Q: How does a binder grip a site where beta strands, with their polar backbone, run beside a helix, and charged side chains mingle with greasy ones? The target is Arabidopsis thaliana MLP-like protein 328 (MLP328): MATSGTYVTEVPLKGSAEKHYKRWRSENHLFPDAIGHHIQGVTIHDGEWDSHGAIKIWNYTCDGKPEVFKERREIDDENMAVTFRGLEGHVMEQLKVYDVIFQFIQKSPDDIICKITMIWEKQNDDMPEPSNYMKFVKSLAADMDDHVLKA

The starting nanobody is: AVQLQASGGGFVQPGGSLRLSCAASGFTFSDYAMGWFRQAPGKEREFVSAISWSGDSTYYADSVKGRFTISRDNSKNTVYLQMNSLRAEDTATYYCAADEWITYSTPKQYDYWGQGTQVTVSS

The predicted pose of the binder on its target:
């Protein structure tokens, strides 16, 4: 039987929620230079870097293994949230649903949280839950922190 | 060693209230999400409520929304479950659990579990 679920956590970050949001919303081409040990490449499959509904392909390393992930994003500027909806890739061999939401919330002038929500469903009962991917996306947010221009 | 000590259960009549507490030790409490789960005899353990490490995000099973409130006090390493308007179907052993993030699909992926406290709602 298939198992599904939702993971939610928060990553504390510094600076401006708008600038962190812009990085994830519109500037994914900067990821390889900033956090290249995690993300080796991002390319546009359809749309533009800043387009709602754009499709992008990510080349990344998770648990020492290079992987490929294709996603369509949804942009919610009112809430400073971007959703990556899984279309294809190594993770989709394990999961039939894999949607990751990054929301940036200003808590004080220099303190932010990135709320990460992962909505998932296994391909079948034999597949593991995606805890390794949740740990991975937490580390992306934490490590990007030093590479976003402050105020 | 990690310990999660749940308390505050007991017997209560329908419509009554109870407040559960879960005191934590052996890990950095303020880094962990906390959850409450329950198990009635002959049934699987089910999700009741969860709260993020910061306390900013709370989640509830549909069956308890509006009646139960989760909260935490990081200075006391304690998570609470205020249970109001109790019903017979709330009768169960209630367990607290801790994990790096909230999970509210199934209970089986939390890192640490307490022993539980019994709640019995009966006239």
């Amino acid at each position: 039987m298939a198992t599904s679920g939702t993971y939610v956590t928060e990553v504390p970050l510094k600076g401006s929620a708008e600038k962190h949001y812009k990085r994830w919303r519109s500037e994914n081409h900067l990821f390889p230079d900033a956090i290249g040990h995690h993300i080796q490449g991002v390319t546009i499959h359809d749309g533009e870097w800043d387009s709602h509904g754009a499709i992008k392909i990510w080349n990344y390393t998770c648990d020492g293994k290079p992987e490929v992930f294709k996603e369509r994003r949804e942009i919610d500027d009112e809430n400073m949230a971007v959703t990556f909806r899984g279309l294809e890739g190594h993770v989709m061999e394990q999961l039939k649903v894999y949607d990751v939401i990054f929301q940036f919330i200003q808590k004080s002038p220099d303190d932010i949280i990135c709320k990460i929500t992962m909505i998932w469903e296994k391909q079948n009962d034999d597949m593991p839950e995606p805890s390794n991917y949740m740990k991975f996306v937490k580390s992306l947010a934490a490590d990007m922190d030093d590479h976003v221009l402050k105020a | 060693a990690v310990q999660l000590q749940a308390s505050g259960g007991g017997f209560v009549q329908p419509g009554g209230s109870l407040r559960l507490s879960c005191a934590a030790s052996g890990f950095t409490f303020s880094d962990y999400a906390m959850g409450w789960f329950r198990q009635a005899p002959g049934k699987e353990r089910e999700f009741v409520s969860a709260i993020s490490w910061s306390g900013d995000s709370t989640y509830y099973a549909d069956s308890v929304k509006g009646r139960f409130t989760i909260s935490r006090d990081n200075s006391k390493n304690t998570v609470y479950l205020q249970m109001n308007s109790l019903r017979a179907e709330d009768t169960a052993t209630y367990y607290c659990a801790a994990d790096e993030w909230i999970t509210y699909s199934t209970p089986k992926q939390y890192d640490y579990w307490g022993q539980g406290t019994q709640v019995t709602v009966s006239s």

A: It has to bury nonpolar surface while finding partners for the polar groups it covers. Every structure and binding outcome here is computed, not measured. Numbering is sequential along each chain, not by an antibody scheme, and residues are the binder's unless marked as the target's.

Q: What does S57E/Q109E do?

A: It is predicted to bind about as well as the start, which remains the baseline, the best design so far. In CDR2, Ser57 hydrogen-bonds to target Glu10. Glu57 instead brings a like charge near it but forms a salt bridge with target Lys115, perhaps an even trade. In CDR3, Glu109 rests against another acid, target Glu129.

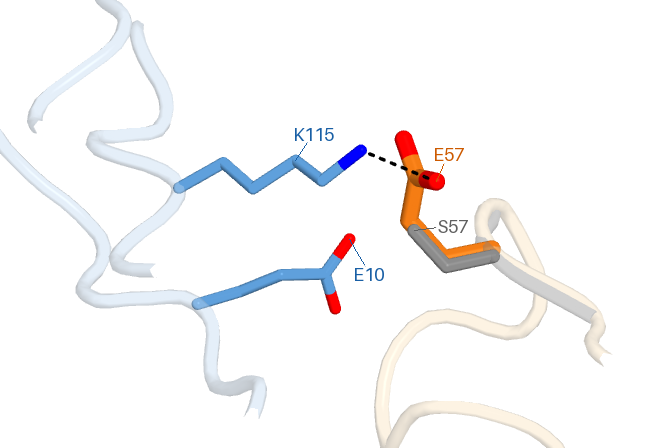
S57E near target Glu10 and Lys115, with the old side chain gray, the new one orange and target residues blue. Here and below, any dashes link polar atoms that lie close in one sampled model; the text follows the consensus of the predictions, so the two can differ.

Q: And K108R/Q109E?

A: This mutant is predicted to bind worse. Lys108 only grazes target Glu129, whereas Arg108 forms a salt bridge with it and lies against target Tyr7. Glu109 has no lasting contact. These changes do not explain the decline.

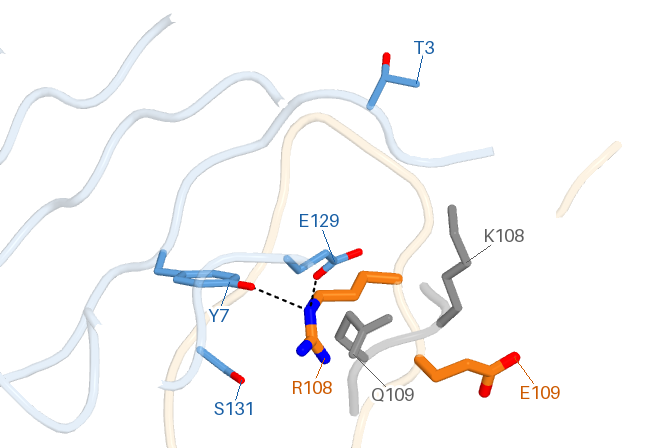
K108R/Q109E near target Tyr7 and Glu129.

Q: What about W101Y/I102F/Q109E?

A: Predicted binding is far worse. Trp101 normally nestles between target Tyr7 and Thr9 on the strand and target Ser131, Met134, Lys135 and Lys138 on the helix, while Ile102 pairs backbones with target Val8. The mutant cannot be placed reliably. Tyrosine may be too small to replace the indole, but no edit is isolated.

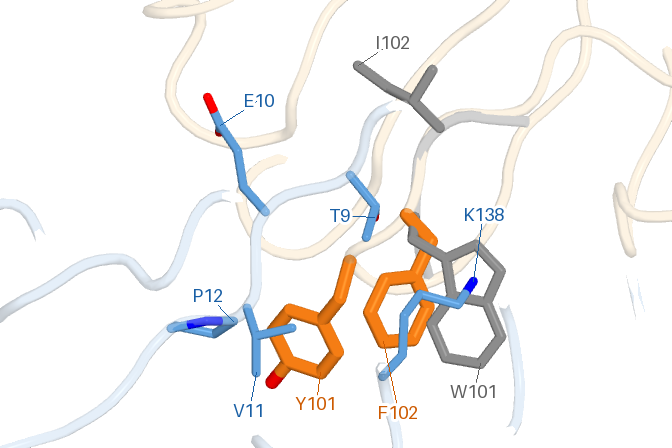
W101Y/I102F near target Thr9, Glu10 and Lys138, with the old binder laid onto the new pose.

Q: How does T103R/T106S/K108D fare?

A: Predicted binding is essentially unchanged, so the baseline stays. Arg103 keeps threonine's contact with target Tyr7 and adds a hydrogen bond to target Ser131. Ser106 turns a faint contact with target Glu129 into a hydrogen bond, but Asp108 puts negative charge nearby, possibly offsetting the gains.

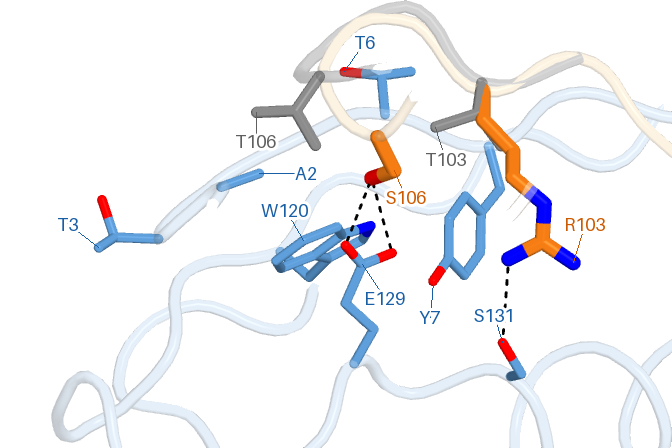
T103R/T106S near target Tyr7, Glu129 and Ser131.

Q: And I102V/Q109E?

A: The prediction is level again, and neither edit is kept. Valine, like isoleucine, is beta-branched and suits a strand, and it preserves both the backbone bond and the packing with target Val8. Glu109 finds no stable partner.

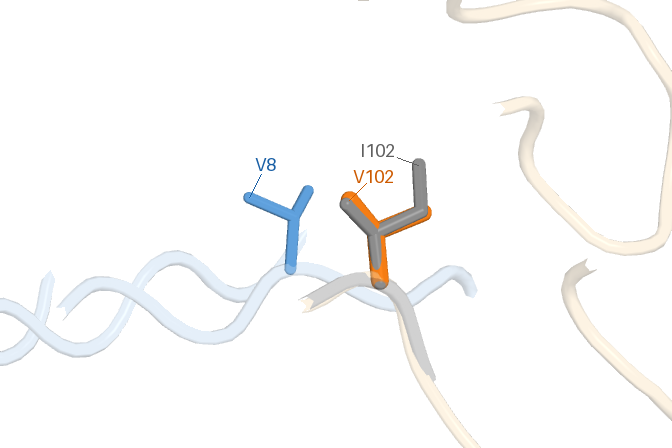
I102V beside target Val8.

Q: What happens with Y104L/T106S?

A: It is predicted to bind slightly better and becomes the baseline. Leu104 retains tyrosine's backbone bond and packing with target Thr6, and Ser106, like threonine, only brushes the target. Ser52 gains packing against target Glu10, but the small improvement has no clear cause.

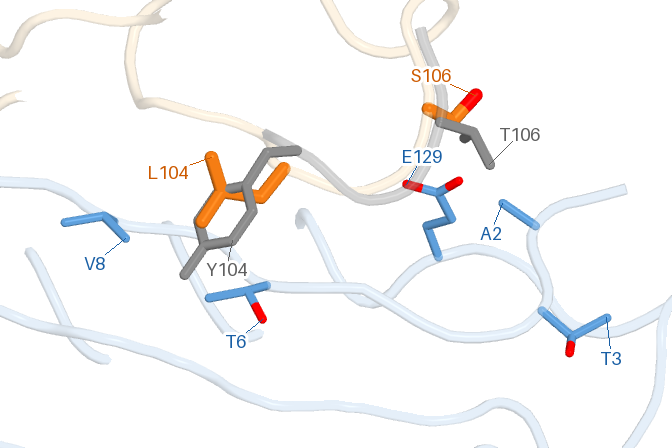
Y104L/T106S near target Ala2, Thr6 and Glu129.

Q: From there, what does L104Y/S105G/S106T/Q109E do?

A: This mutant is predicted to bind better and is carried forward; it amounts to the start plus S105G/Q109E. Ser105 lay against target Gly5, while Gly105 only skims it, and Thr106 now makes hydrogen bonds to the backbone of target Ser4. Tyr104 reaches target Val8, Lys108 meets target Tyr7, and Glu109 loses glutamine's hydrogen bond to target Glu129. Glycine's flexibility may let the loop settle along the strand, though this mutant does not isolate it.

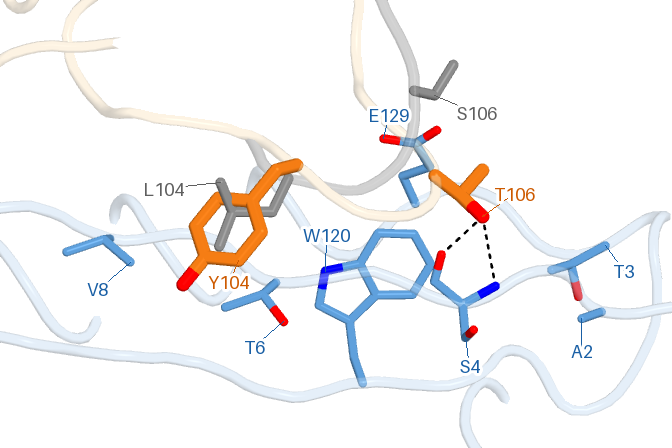
L104Y/S106T near target Ser4, Thr6 and Val8.

Q: What about W101Y/G105S/T106S?

A: It is predicted to bind far worse, with no dependable bound arrangement. The edits alter both Trp101, which spans the target's strand and helix, and the stretch bonded to target Ser4. Both mutants carrying Tyr101 fare this way, which casts suspicion on that edit.

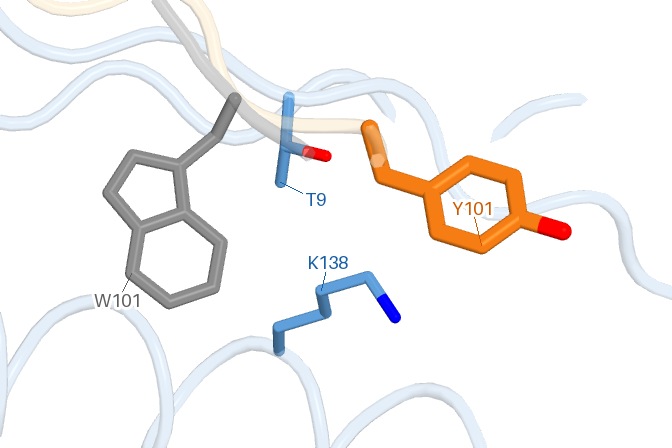
W101Y near target Thr9 and Lys138, with the old binder laid onto the new pose.

Q: And G105S/K108L?

A: Predicted binding is probably worse. Leu108 loses lysine's contact with target Tyr7. Ser105 touches the target only lightly, as glycine does, while Thr106 keeps its backbone pairing with target Ser4 but loses its other hydrogen bond there. Either edit could contribute.

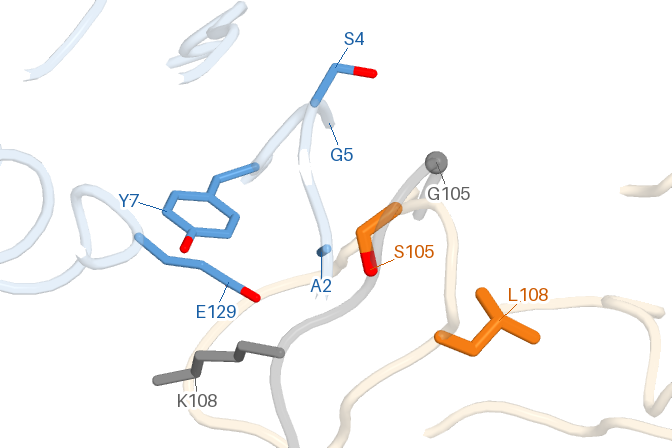
G105S/K108L near target Ser4, Gly5 and Tyr7.

Q: How does Y104W/G105S compare?

A: The mutant is predicted to bind far worse. Trp104 still lies against target Thr6 and Val8 but lacks tyrosine's backbone bond, and Thr106 loses its bonds to target Ser4. Thr103 and Ser105 now bond to the backbone of target Thr6, suggesting that the added bulk pushes the loop out of alignment.

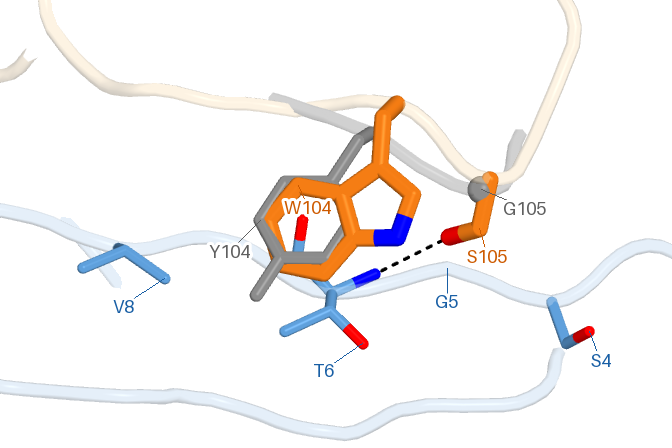
Y104W/G105S near target Ser4, Gly5, Thr6 and Val8.

Q: What does W101L/G105S give?

A: Far worse predicted binding, and no trustworthy placement. Leucine is hydrophobic but lacks the broad ring that Trp101 sets against target Tyr7 and Met134. Other designs dock with Ser105, so losing tryptophan is the likelier cause.

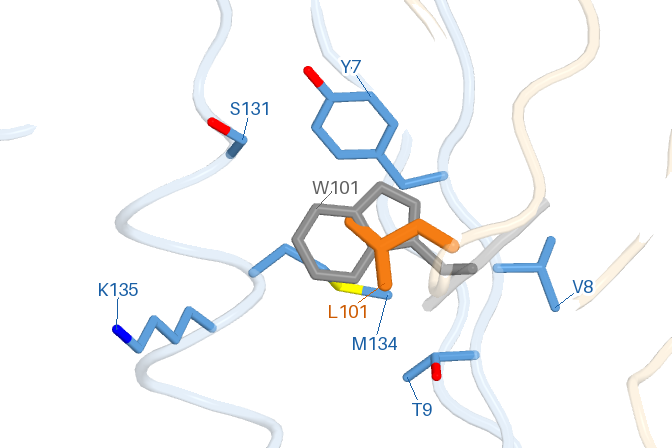
W101L near target Tyr7, Thr9, Ser131 and Met134.

Q: And G105D alone?

A: That edit is predicted to bind far worse than the baseline. Asp105 touches more than glycine does, pressing on target Gly5 and hydrogen-bonding to target Thr6. However, Thr106 loses its backbone pairing with target Ser4, and Lys108 leaves target Tyr7. A charged side chain here may distort the loop or be costly to strip of water.

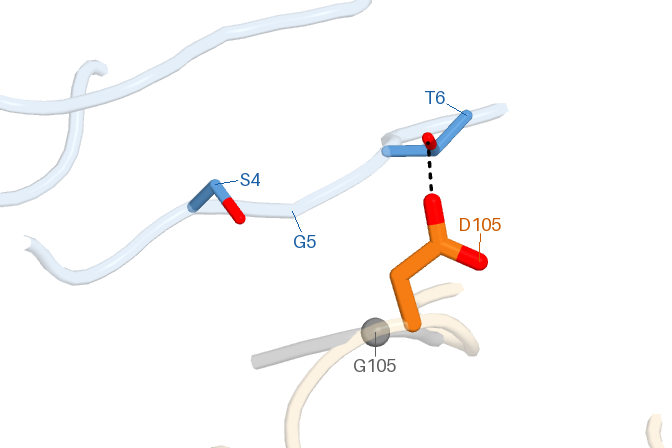
G105D near target Ser4, Gly5 and Thr6.

Q: What about S57T/T103R/Y104F/K108D?

A: It is predicted to bind better and becomes the baseline. Thr57 keeps serine's hydrogen bond to target Glu10 and adds one through its backbone. Arg103 retains the contact with target Tyr7 and gains a salt bridge to target Glu129. Phe104 preserves the backbone bond to target Thr6, while Asp108 gives up lysine's contact. The new polar pairings may explain the gain, but no single edit can be credited. Thr106 loses its bonds to target Ser4, so these appear dispensable here.

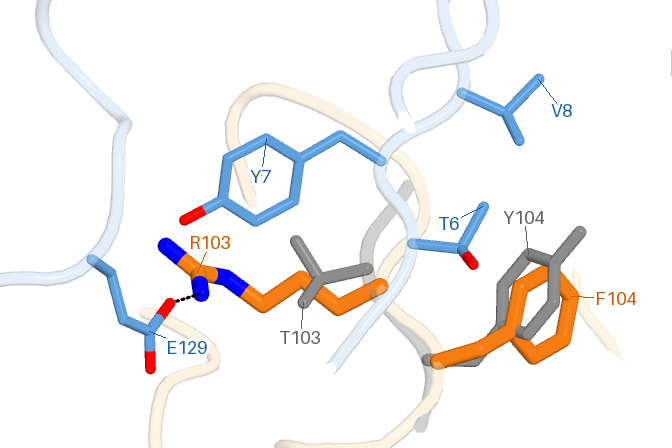
T103R/Y104F near target Thr6, Tyr7 and Glu129.

Q: What does S30D do?

A: Predicted binding hardly moves, and the baseline stands. Neither serine nor aspartate at this CDR1 position holds on to the target. Elsewhere, Glu100 gains a salt bridge to target Lys135 while Tyr59 loses its contacts, shifts that may cancel.

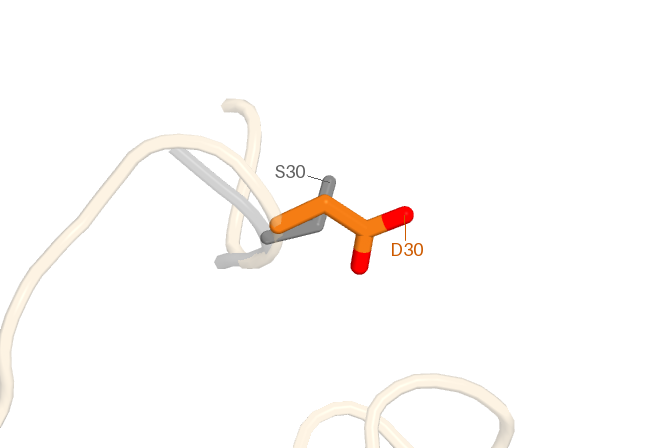
S30D, with no target residue close enough to be drawn.

Q: And T106S/P107F?

A: This one is predicted to bind worse. Thr106 rests against target Trp120 and Glu129, whereas Ser106 meets target Ala2. Neither Pro107 nor Phe107 engages the target steadily. Losing threonine's packing or proline's rigidity could be responsible.

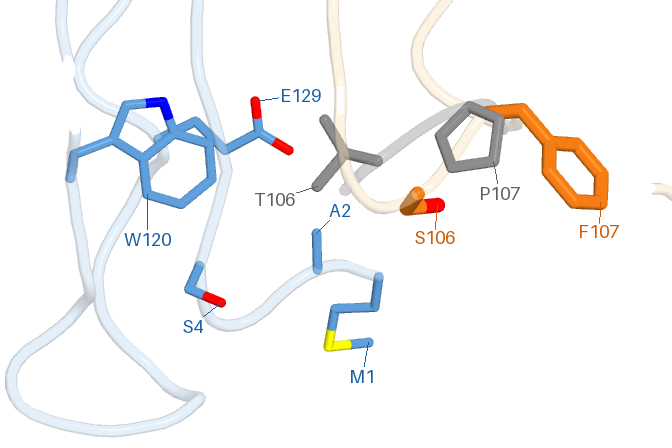
T106S/P107F near target Ala2, Trp120 and Glu129.

Q: Which design is best overall?

A: The one carrying S57T/T103R/Y104F/S105G/K108D/Q109E, which has a confidently modelled interface and is predicted to bind far better than the start: AVQLQASGGGFVQPGGSLRLSCAASGFTFSDYAMGWFRQAPGKEREFVSAISWSGDTTYYADSVKGRFTISRDNSKNTVYLQMNSLRAEDTATYYCAADEWIRFGTPDEYDYWGQGTQVTVSS

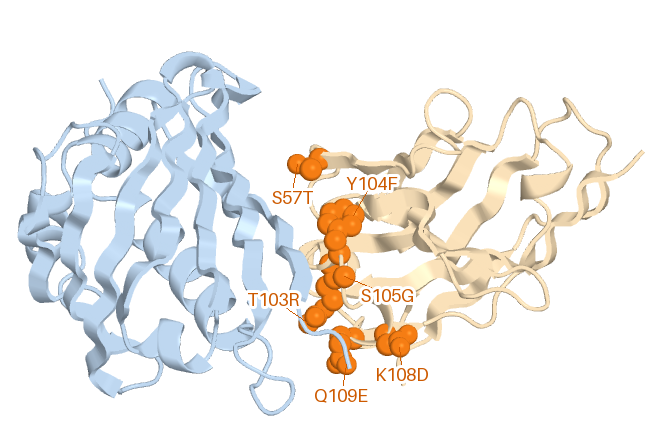
The final complex, with the target pale blue, the binder pale orange and side chains that differ from the start as orange spheres.

Q: So what does this target want from a binder?

A: The predictions favor a CDR3 that lies along the target's strand, with tryptophan at 101 reaching across to the helix. Positions 102 and 104 pair backbones with target Val8 and Thr6: isoleucine or valine suits 102, and phenylalanine, tyrosine or leucine suits 104. Glycine is favored at 105. The best design also offers Arg103 to target Glu129 and keeps Thr106 and Pro107. In CDR2, it surrounds target Glu10 with the small hydroxyl side chains of Ser52, Ser54 and Thr57, flanked by the aromatic Trp53 and Tyr59.

Asp108 and Glu109 come along with no demonstrated benefit of their own. The predictions argue against aspartate at 105 and, from combined edits, against shrinking Trp101 or putting tryptophan at 104. They suggest that preserving the loop's fit matters more than simply adding contacts.